Interviewer: The target is a bacterial DUF2283 domain-containing protein: MMKVRYNREADIATLELNSKKIDHAQEAQNIIIHFSKDDEPVLLEILNASEFLTGITKATIRSTKEKAVKL

The starting nanobody, numbered sequentially along its chain, is: QVQLQESGGGLVQPGGSLRLSCAASGLTFDDYNFGWFRQAPGKEREFVAMILWVNDDTDYADSVKGRFTISRDNGKNTVYLQMDSLKPEDTAVYYCAASASVAYYLRNPSDYDSWGQGTQVTVSS

Modelled complex:
Amino acid sequence: MMKVRYNREADIATLELNSKKIDHAQEAQNIIIHFSKDDEPVLLEILNASEFLTGITKATIRSTKEKAVKL
Amino acid sequence: QVQLQESGGGLVQPGGSLRLSCAASGLTFDDYNFGWFRQAPGKEREFVAMILWVNDDTDYADSVKGRFTISRDNGKNTVYLQMDSLKPEDTAVYYCAASASVAYYLRNPSDYDSWGQGTQVTVSS
Repeated sequence: MMKVRYNREADIATLELNSKKIDHAQEAQNIIIHFSKDDEPVLLEILNASEFLTGITKATIRSTKEKAVKL
Repeated sequence: QVQLQESGGGLVQPGGSLRLSCAASGLTFDDYNFGWFRQAPGKEREFVAMILWVNDDTDYADSVKGRFTISRDNGKNTVYLQMDSLKPEDTAVYYCAASASVAYYLRNPSDYDSWGQGTQVTVSS
């Protein structure tokens, strides 16, 4: 079962995908994906999550066509 | 403001046991990861143990595996380090540390955002 958490103090959003033990991670920009030993995704961390969510909100408000929104 | 306060240090004989506590305030305890580090005179601060908020997953330095156990009590906002089968080599100042992210595997001091002031553990006859 998927769980979403937000640490307001650190501005980190997390998505728990399952309960397996974290073994290794891959990072791209402000997104970190943690994997189990058998390479199954376990936890997603989004750093600076407020900027990410602001961007999504602006896009949903301002455009009926998909395009990037400048933050 | 995040504050970490260690307690429970002291003098103990080789083979003895000691339990350290780290009381945390100024943070949403359940959303943080914690670690224990130690520093002997003239040496660099070294990793001892860590516990993640996600599933309370733990990891230990090889030198303490099987002897030390890290745990957390979210109801008391406290992290513990149970130290059994203590050796003179375990003599050090022990520090509690906190981090909101697991991105750096939490084995290096630079991976942690907040630190306590330390508690002395001395293992001597």

Designer: All structures and binding effects here come from computer prediction, not laboratory measurement.

Interviewer: The first trial is N55→G + S101→T + A103→L + Y105→G. Binder N55 and Y105 hydrogen-bond to the target backbone at S19 and A25, S101 bonds to target E45, and A103 grazes target I32, H34 and E45. What happens?

Designer: It underperforms in silico, so the start remains the working design. No reliable bound arrangement emerges. Removing two hydrogen-bonding side chains may contribute, but no substitution can be singled out.

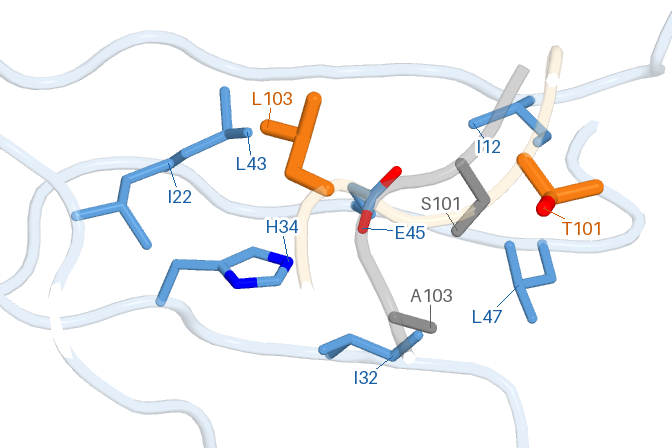
A103→L and S101→T overlaid on the earlier pose near target I32, H34 and E45, with old side chains gray, new ones orange and target residues blue. In every panel, a dashed line is a polar contact in that particular model; the text goes by what most predictions agree on, which may be fewer bonds.

Interviewer: What about L27→F + Y32→V + L52→F + D57→A? Binder Y32 hydrogen-bonds to target E9, and D57 to the backbone of target I22. The leucines brush those same two residues.

Designer: That is predicted to be very damaging and is dropped. The binder's placement is uncertain, though valine and alanine cannot supply the old side-chain hydrogen bonds, which could matter.

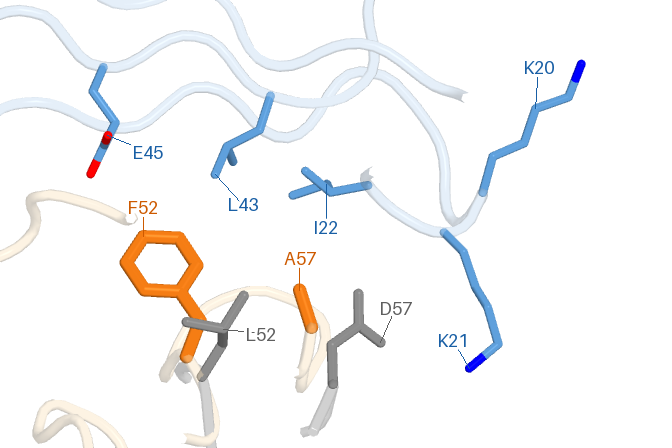
D57→A and L52→F near target K21, I22 and L43.

Interviewer: And D57→Q + Y105→R? Besides their bonds to the target backbone, binder D57 rests on target K21, and Y105 on target H24.

Designer: This pair outperforms the start in silico and becomes the working design. Q57 keeps the old contacts and adds packing against target I22. R105 only grazes target D23, and binder T58 loses its backbone bond to target K21. Glutamine's longer reach may help, but its effect is not isolated.

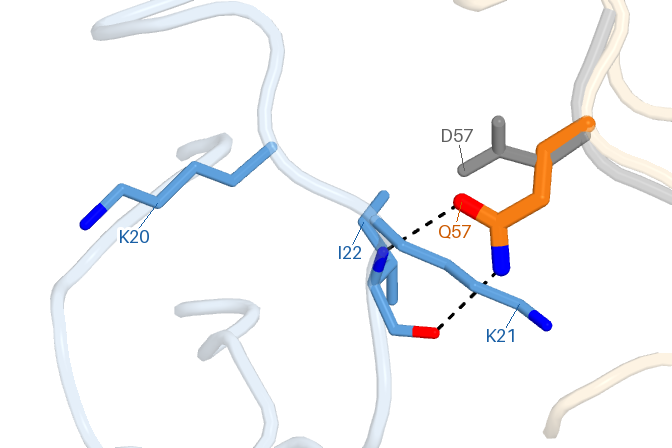
D57→Q beside target K20, K21 and I22.

Interviewer: How does Y32→S + N55→G fare? The old side chains hydrogen-bond to target E9 and the backbone of target S19.

Designer: It is expected to be a much weaker binder and is set aside. Neither new residue holds a steady contact, probably because both are too short to reach.

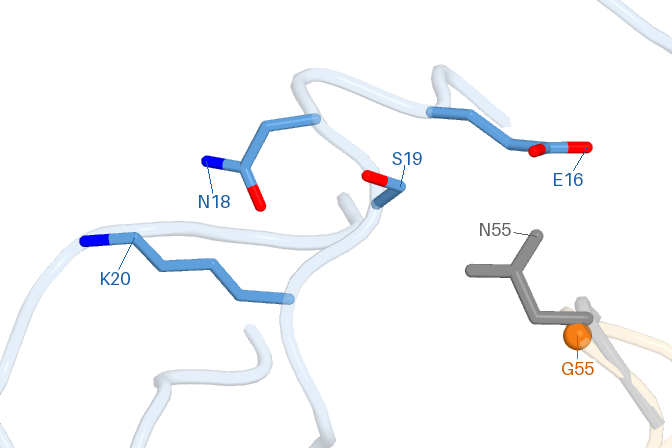
N55→G near target E16, N18, S19 and K20.

Interviewer: Next is D31→Q + Q57→D + A103→L + R105→Y. Binder D31 forms a salt bridge with target R5, Q57 lies against target K21 and I22, and the other two touch only lightly.

Designer: It underperforms badly in silico, with no dependable pose, and is discarded. It reverses the accepted pair and removes the charge facing target R5; either could contribute, as could the leucine.

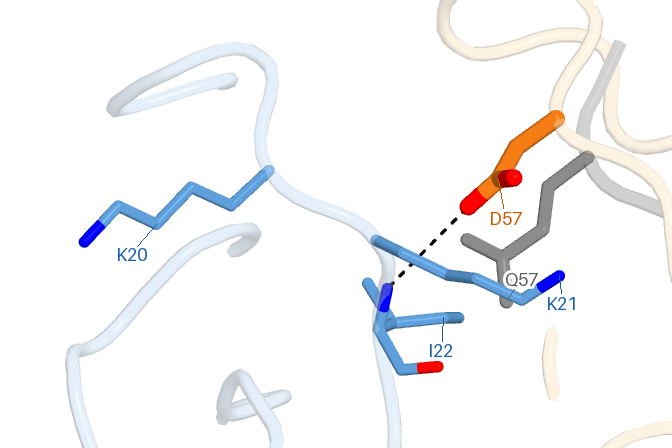
Q57→D beside target K20, K21 and I22.

Interviewer: What does A103→R do alone? The alanine skims target A25, I32, H34 and E45.

Designer: It is predicted to be tolerated, with no clear gain, so alanine stays. Arginine only brushes target I32, H34, E45 and L47, suggesting that there is room here but that length alone adds little.

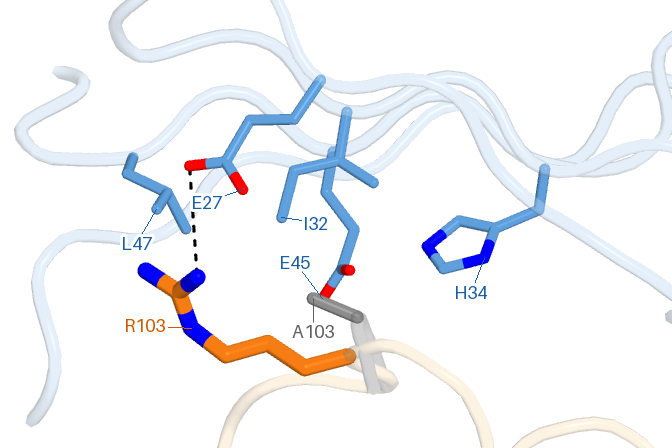
A103→R near target E27, I32, H34, E45 and L47.

Interviewer: Consider L27→I + D31→G + Y32→F + N55→R. Binder L27 grazes target E9, while the others bond to target R5, E9 and S19, respectively.

Designer: The set is predicted to be damaging and is not kept. R55 gains a salt bridge with target E16 and bonds to the target backbone at N18 and K20, while G31's backbone bonds to target N7. But the bridge to target R5 disappears, F32 lacks the hydroxyl for target E9, and binder W53 leaves target L43. These losses seem to outweigh the gains.

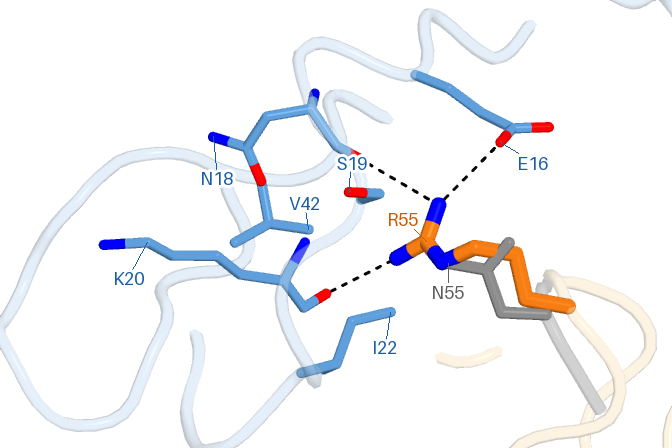
N55→R among target E16, N18, S19 and K20.

Interviewer: And L27→P + D30→E + Y32→G + T58→D? Binder Y32 bonds to target E9, L27 and D30 lightly touch target E9 and R5, and T58 has no stable partner.

Designer: Much weaker binding is expected, so the working design stands. There is no trustworthy pose to read. Proline restricts a backbone and glycine loosens it, so together they may distort the first binding loop, CDR1.

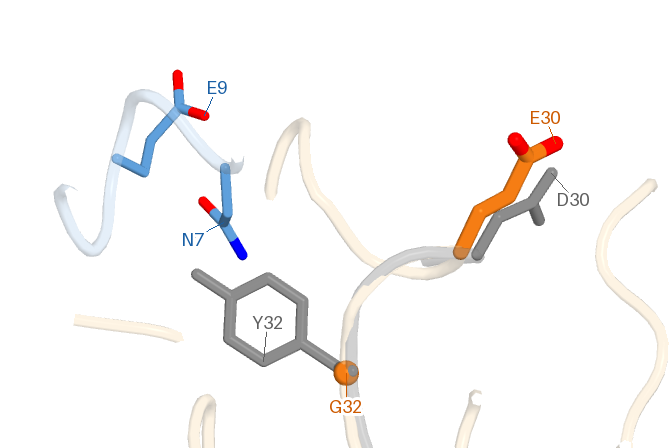
Y32→G and D30→E near target N7 and E9.

Interviewer: What about V102→I? This valine in the binder's CDR3 loop sits against target H34, L43 and E45, and its backbone hydrogen-bonds to that glutamate.

Designer: The substitution is predicted to be advantageous and joins the working design. Isoleucine keeps those contacts, and its extra carbon plausibly fills the space over the target's strands better. Elsewhere, binder V54 gains packing against target L43, while N55 loses its bond to target S19.

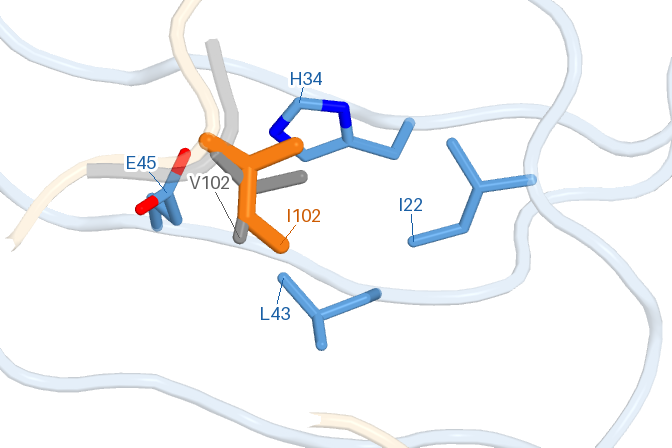
V102→I beside target I22, H34, L43 and E45.

Interviewer: Then comes A103→R + Y104→G + R105→G + D113→A. Binder Y104 lies against target A25 and E27, hydrogen-bonding to the latter. A103 and R105 make glancing contacts, and D113 has no steady one.

Designer: This is expected to be a stronger binder, and all four carry forward. R103 forms a salt bridge with target E27 and packs against target I32 and L47; the other three hold no contact. Binder D31 adds a backbone bond to target N7, while V54 and I102 leave target L43. Since arginine alone made no difference earlier, removing the tyrosine may free target E27 for it, though no trial isolates that.

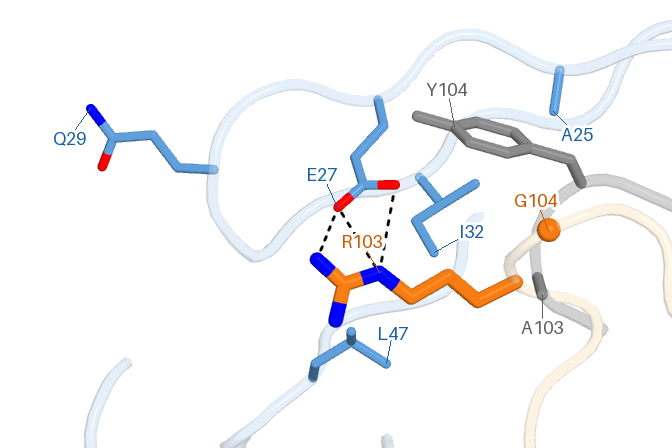
A103→R and Y104→G near target A25, E27, I32 and L47.

Interviewer: How about L27→K + D31→Q + W53→Y + Q57→W? Binder L27 grazes target E9, D31 pairs with target R5, W53 covers target R5, T14 and E16, and Q57 holds target I22.

Designer: It underperforms by a wide margin in silico and is dropped. Q31 loses the salt bridge, and Y53 bonds to target T14 but no longer covers E16. W57 lies along target S19 to K21 without the bond to I22. Binder T28 also loses its backbone bond to target E9. The cost may be cumulative.

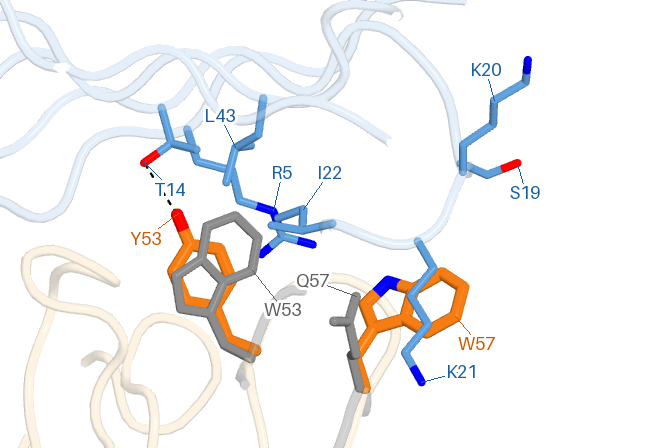
Q57→W and W53→Y near target R5, T14, S19, K21 and I22.

Interviewer: What happens with I102→D, where isoleucine rests against target H34 and E45?

Designer: It is predicted to be severely damaging, so isoleucine stays. Aspartate hydrogen-bonds to target H34, but loses the backbone bond to target E45 and puts a negative charge beside it. Repulsion and lost nonpolar packing are the likely causes.

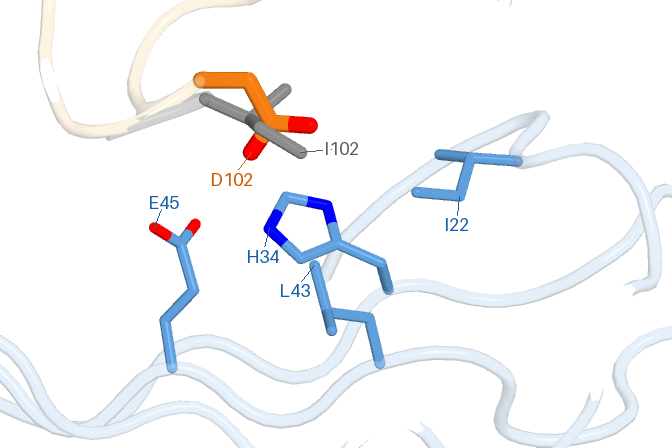
I102→D beside target I22, H34, L43 and E45.

Interviewer: And I102→M, starting from the same contacts?

Designer: Predicted binding is about level, and the working design is unchanged. Methionine trades target H34 for L43 while keeping its packing and backbone bond with target E45. The site seems to accept several nonpolar shapes.

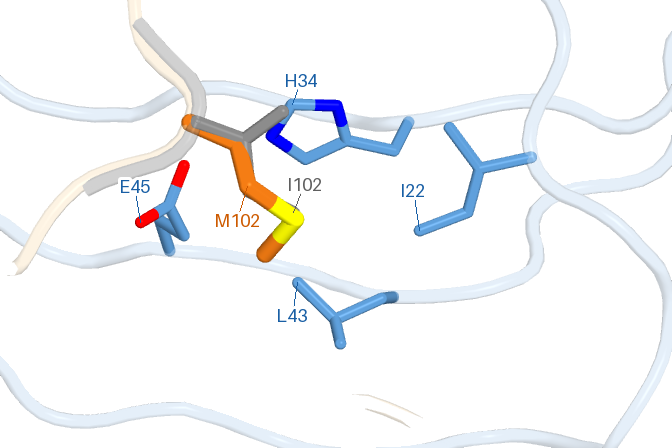
I102→M beside target I22, H34, L43 and E45.

Interviewer: What of L27→R + D31→H? Binder L27 skims target E9, and D31 engages target R5 and N7.

Designer: A weaker binder is expected, and neither is kept. R27 still only skims target E9. H31 hydrogen-bonds to target R5 in place of the salt bridge, and binder T28 loses its backbone bond to target E9. This suggests that the charge at binder position 31 matters.

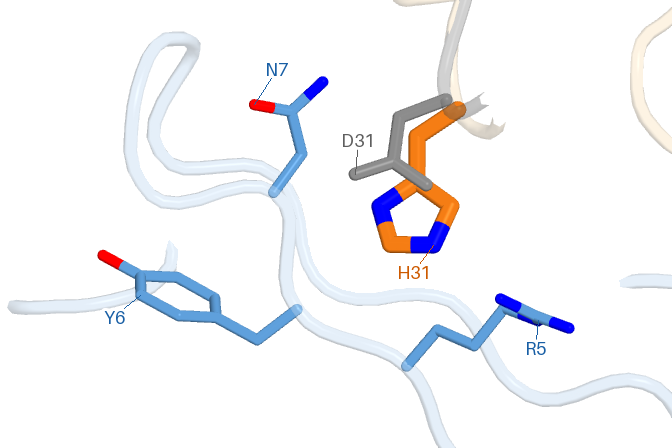
D31→H near target R5, Y6 and N7.

Interviewer: Take T28→R + R103→M. Binder T28 bonds to target E9 through both backbone and side chain, and R103 contacts target E27, I32 and L47.

Designer: The pair underperforms sharply in silico and is discarded. R28 keeps only the backbone bond, and M103 has faint contacts and no salt bridge. Bonds from binder D31 to target N7 and binder S101 to target E45 also vanish. Losing polar contacts in two loops probably adds up.

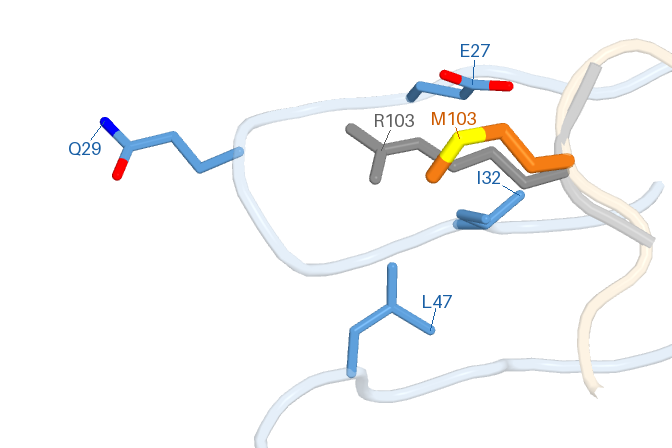
R103→M near target E27, Q29, I32 and L47.

Interviewer: How does S101→V do? The serine hydrogen-bonds to target E45.

Designer: It is predicted to be tolerated without benefit, so serine remains. Valine brushes target I12, I32, E45 and L47. Binder I102 gains a backbone bond to target H34, while binder R103 loses some packing and D31 its backbone bond. The serine's bond appears dispensable, or at least replaceable.

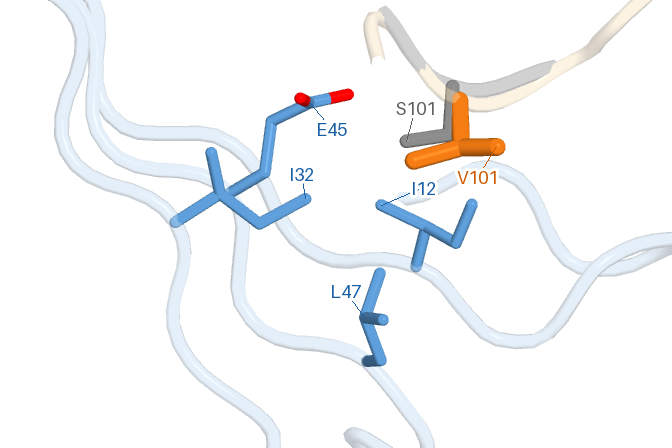
S101→V among target I12, I32, E45 and L47.

Interviewer: And V54→N? This valine lightly touches target E16 and I22.

Designer: It underperforms in silico and is not adopted. Asparagine grazes only target E16, and binder D31 loses its backbone bond to target N7. These small changes do not clearly explain the result.

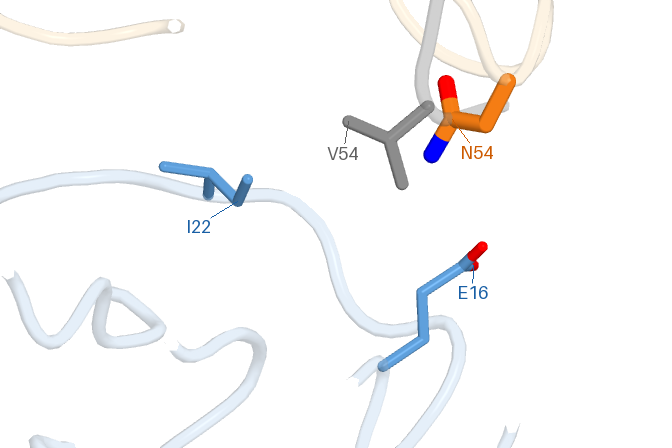
V54→N near target E16 and I22.

Interviewer: What about T28→S + L52→E? Binder T28 bonds twice to target E9, and L52 brushes target I22.

Designer: That is predicted to be highly damaging and is dropped. Serine keeps both bonds, but E52 finds no steady partner, and binder Q57 loses its hold on target K21 and I22. New contacts from binder V54, N55 and I102 apparently cannot compensate. The glutamate is the likelier cause, though it is not tried alone.

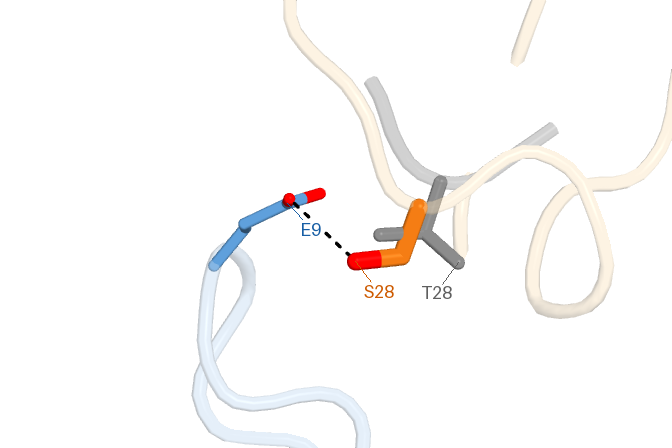
T28→S beside target E9.

Interviewer: Which design is best overall?

Designer: The one carrying D57→Q + V102→I + A103→R + Y104→G + Y105→G + D113→A relative to the start. Its interface is confidently modelled, and it is expected to be a far stronger binder: QVQLQESGGGLVQPGGSLRLSCAASGLTFDDYNFGWFRQAPGKEREFVAMILWVNDQTDYADSVKGRFTISRDNGKNTVYLQMDSLKPEDTAVYYCAASASIRGGLRNPSDYASWGQGTQVTVSS

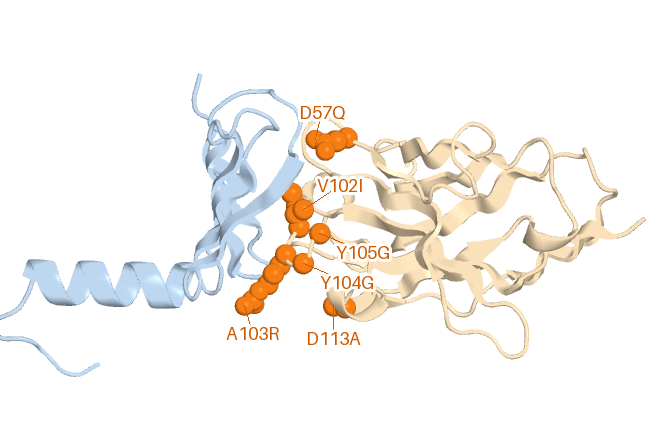
The whole final complex, with the target pale blue, the binder pale orange and side chains that differ from the start as orange spheres.

Interviewer: So what does this target want from a binder?

Designer: In CDR1, the predictions favor hydroxyl groups at 28 and 32 for target E9, and aspartate at 31 for target R5. In CDR2, they favor tryptophan at 53 over target R5, T14 and E16, valine over asparagine at 54, and N55 and Q57 reaching the target backbone at S19 and I22. In CDR3, they favor isoleucine or methionine at 102 against target E45, and arginine at 103 for target E27, in a loop with glycines at 104 and 105. Position 101 takes serine or valine.

They disfavor negative charge at binder position 102, and probably at 52. Every trial replacing binder D31 or Y32 also underperforms in silico, although those lessons, like most here, rest on combined substitutions.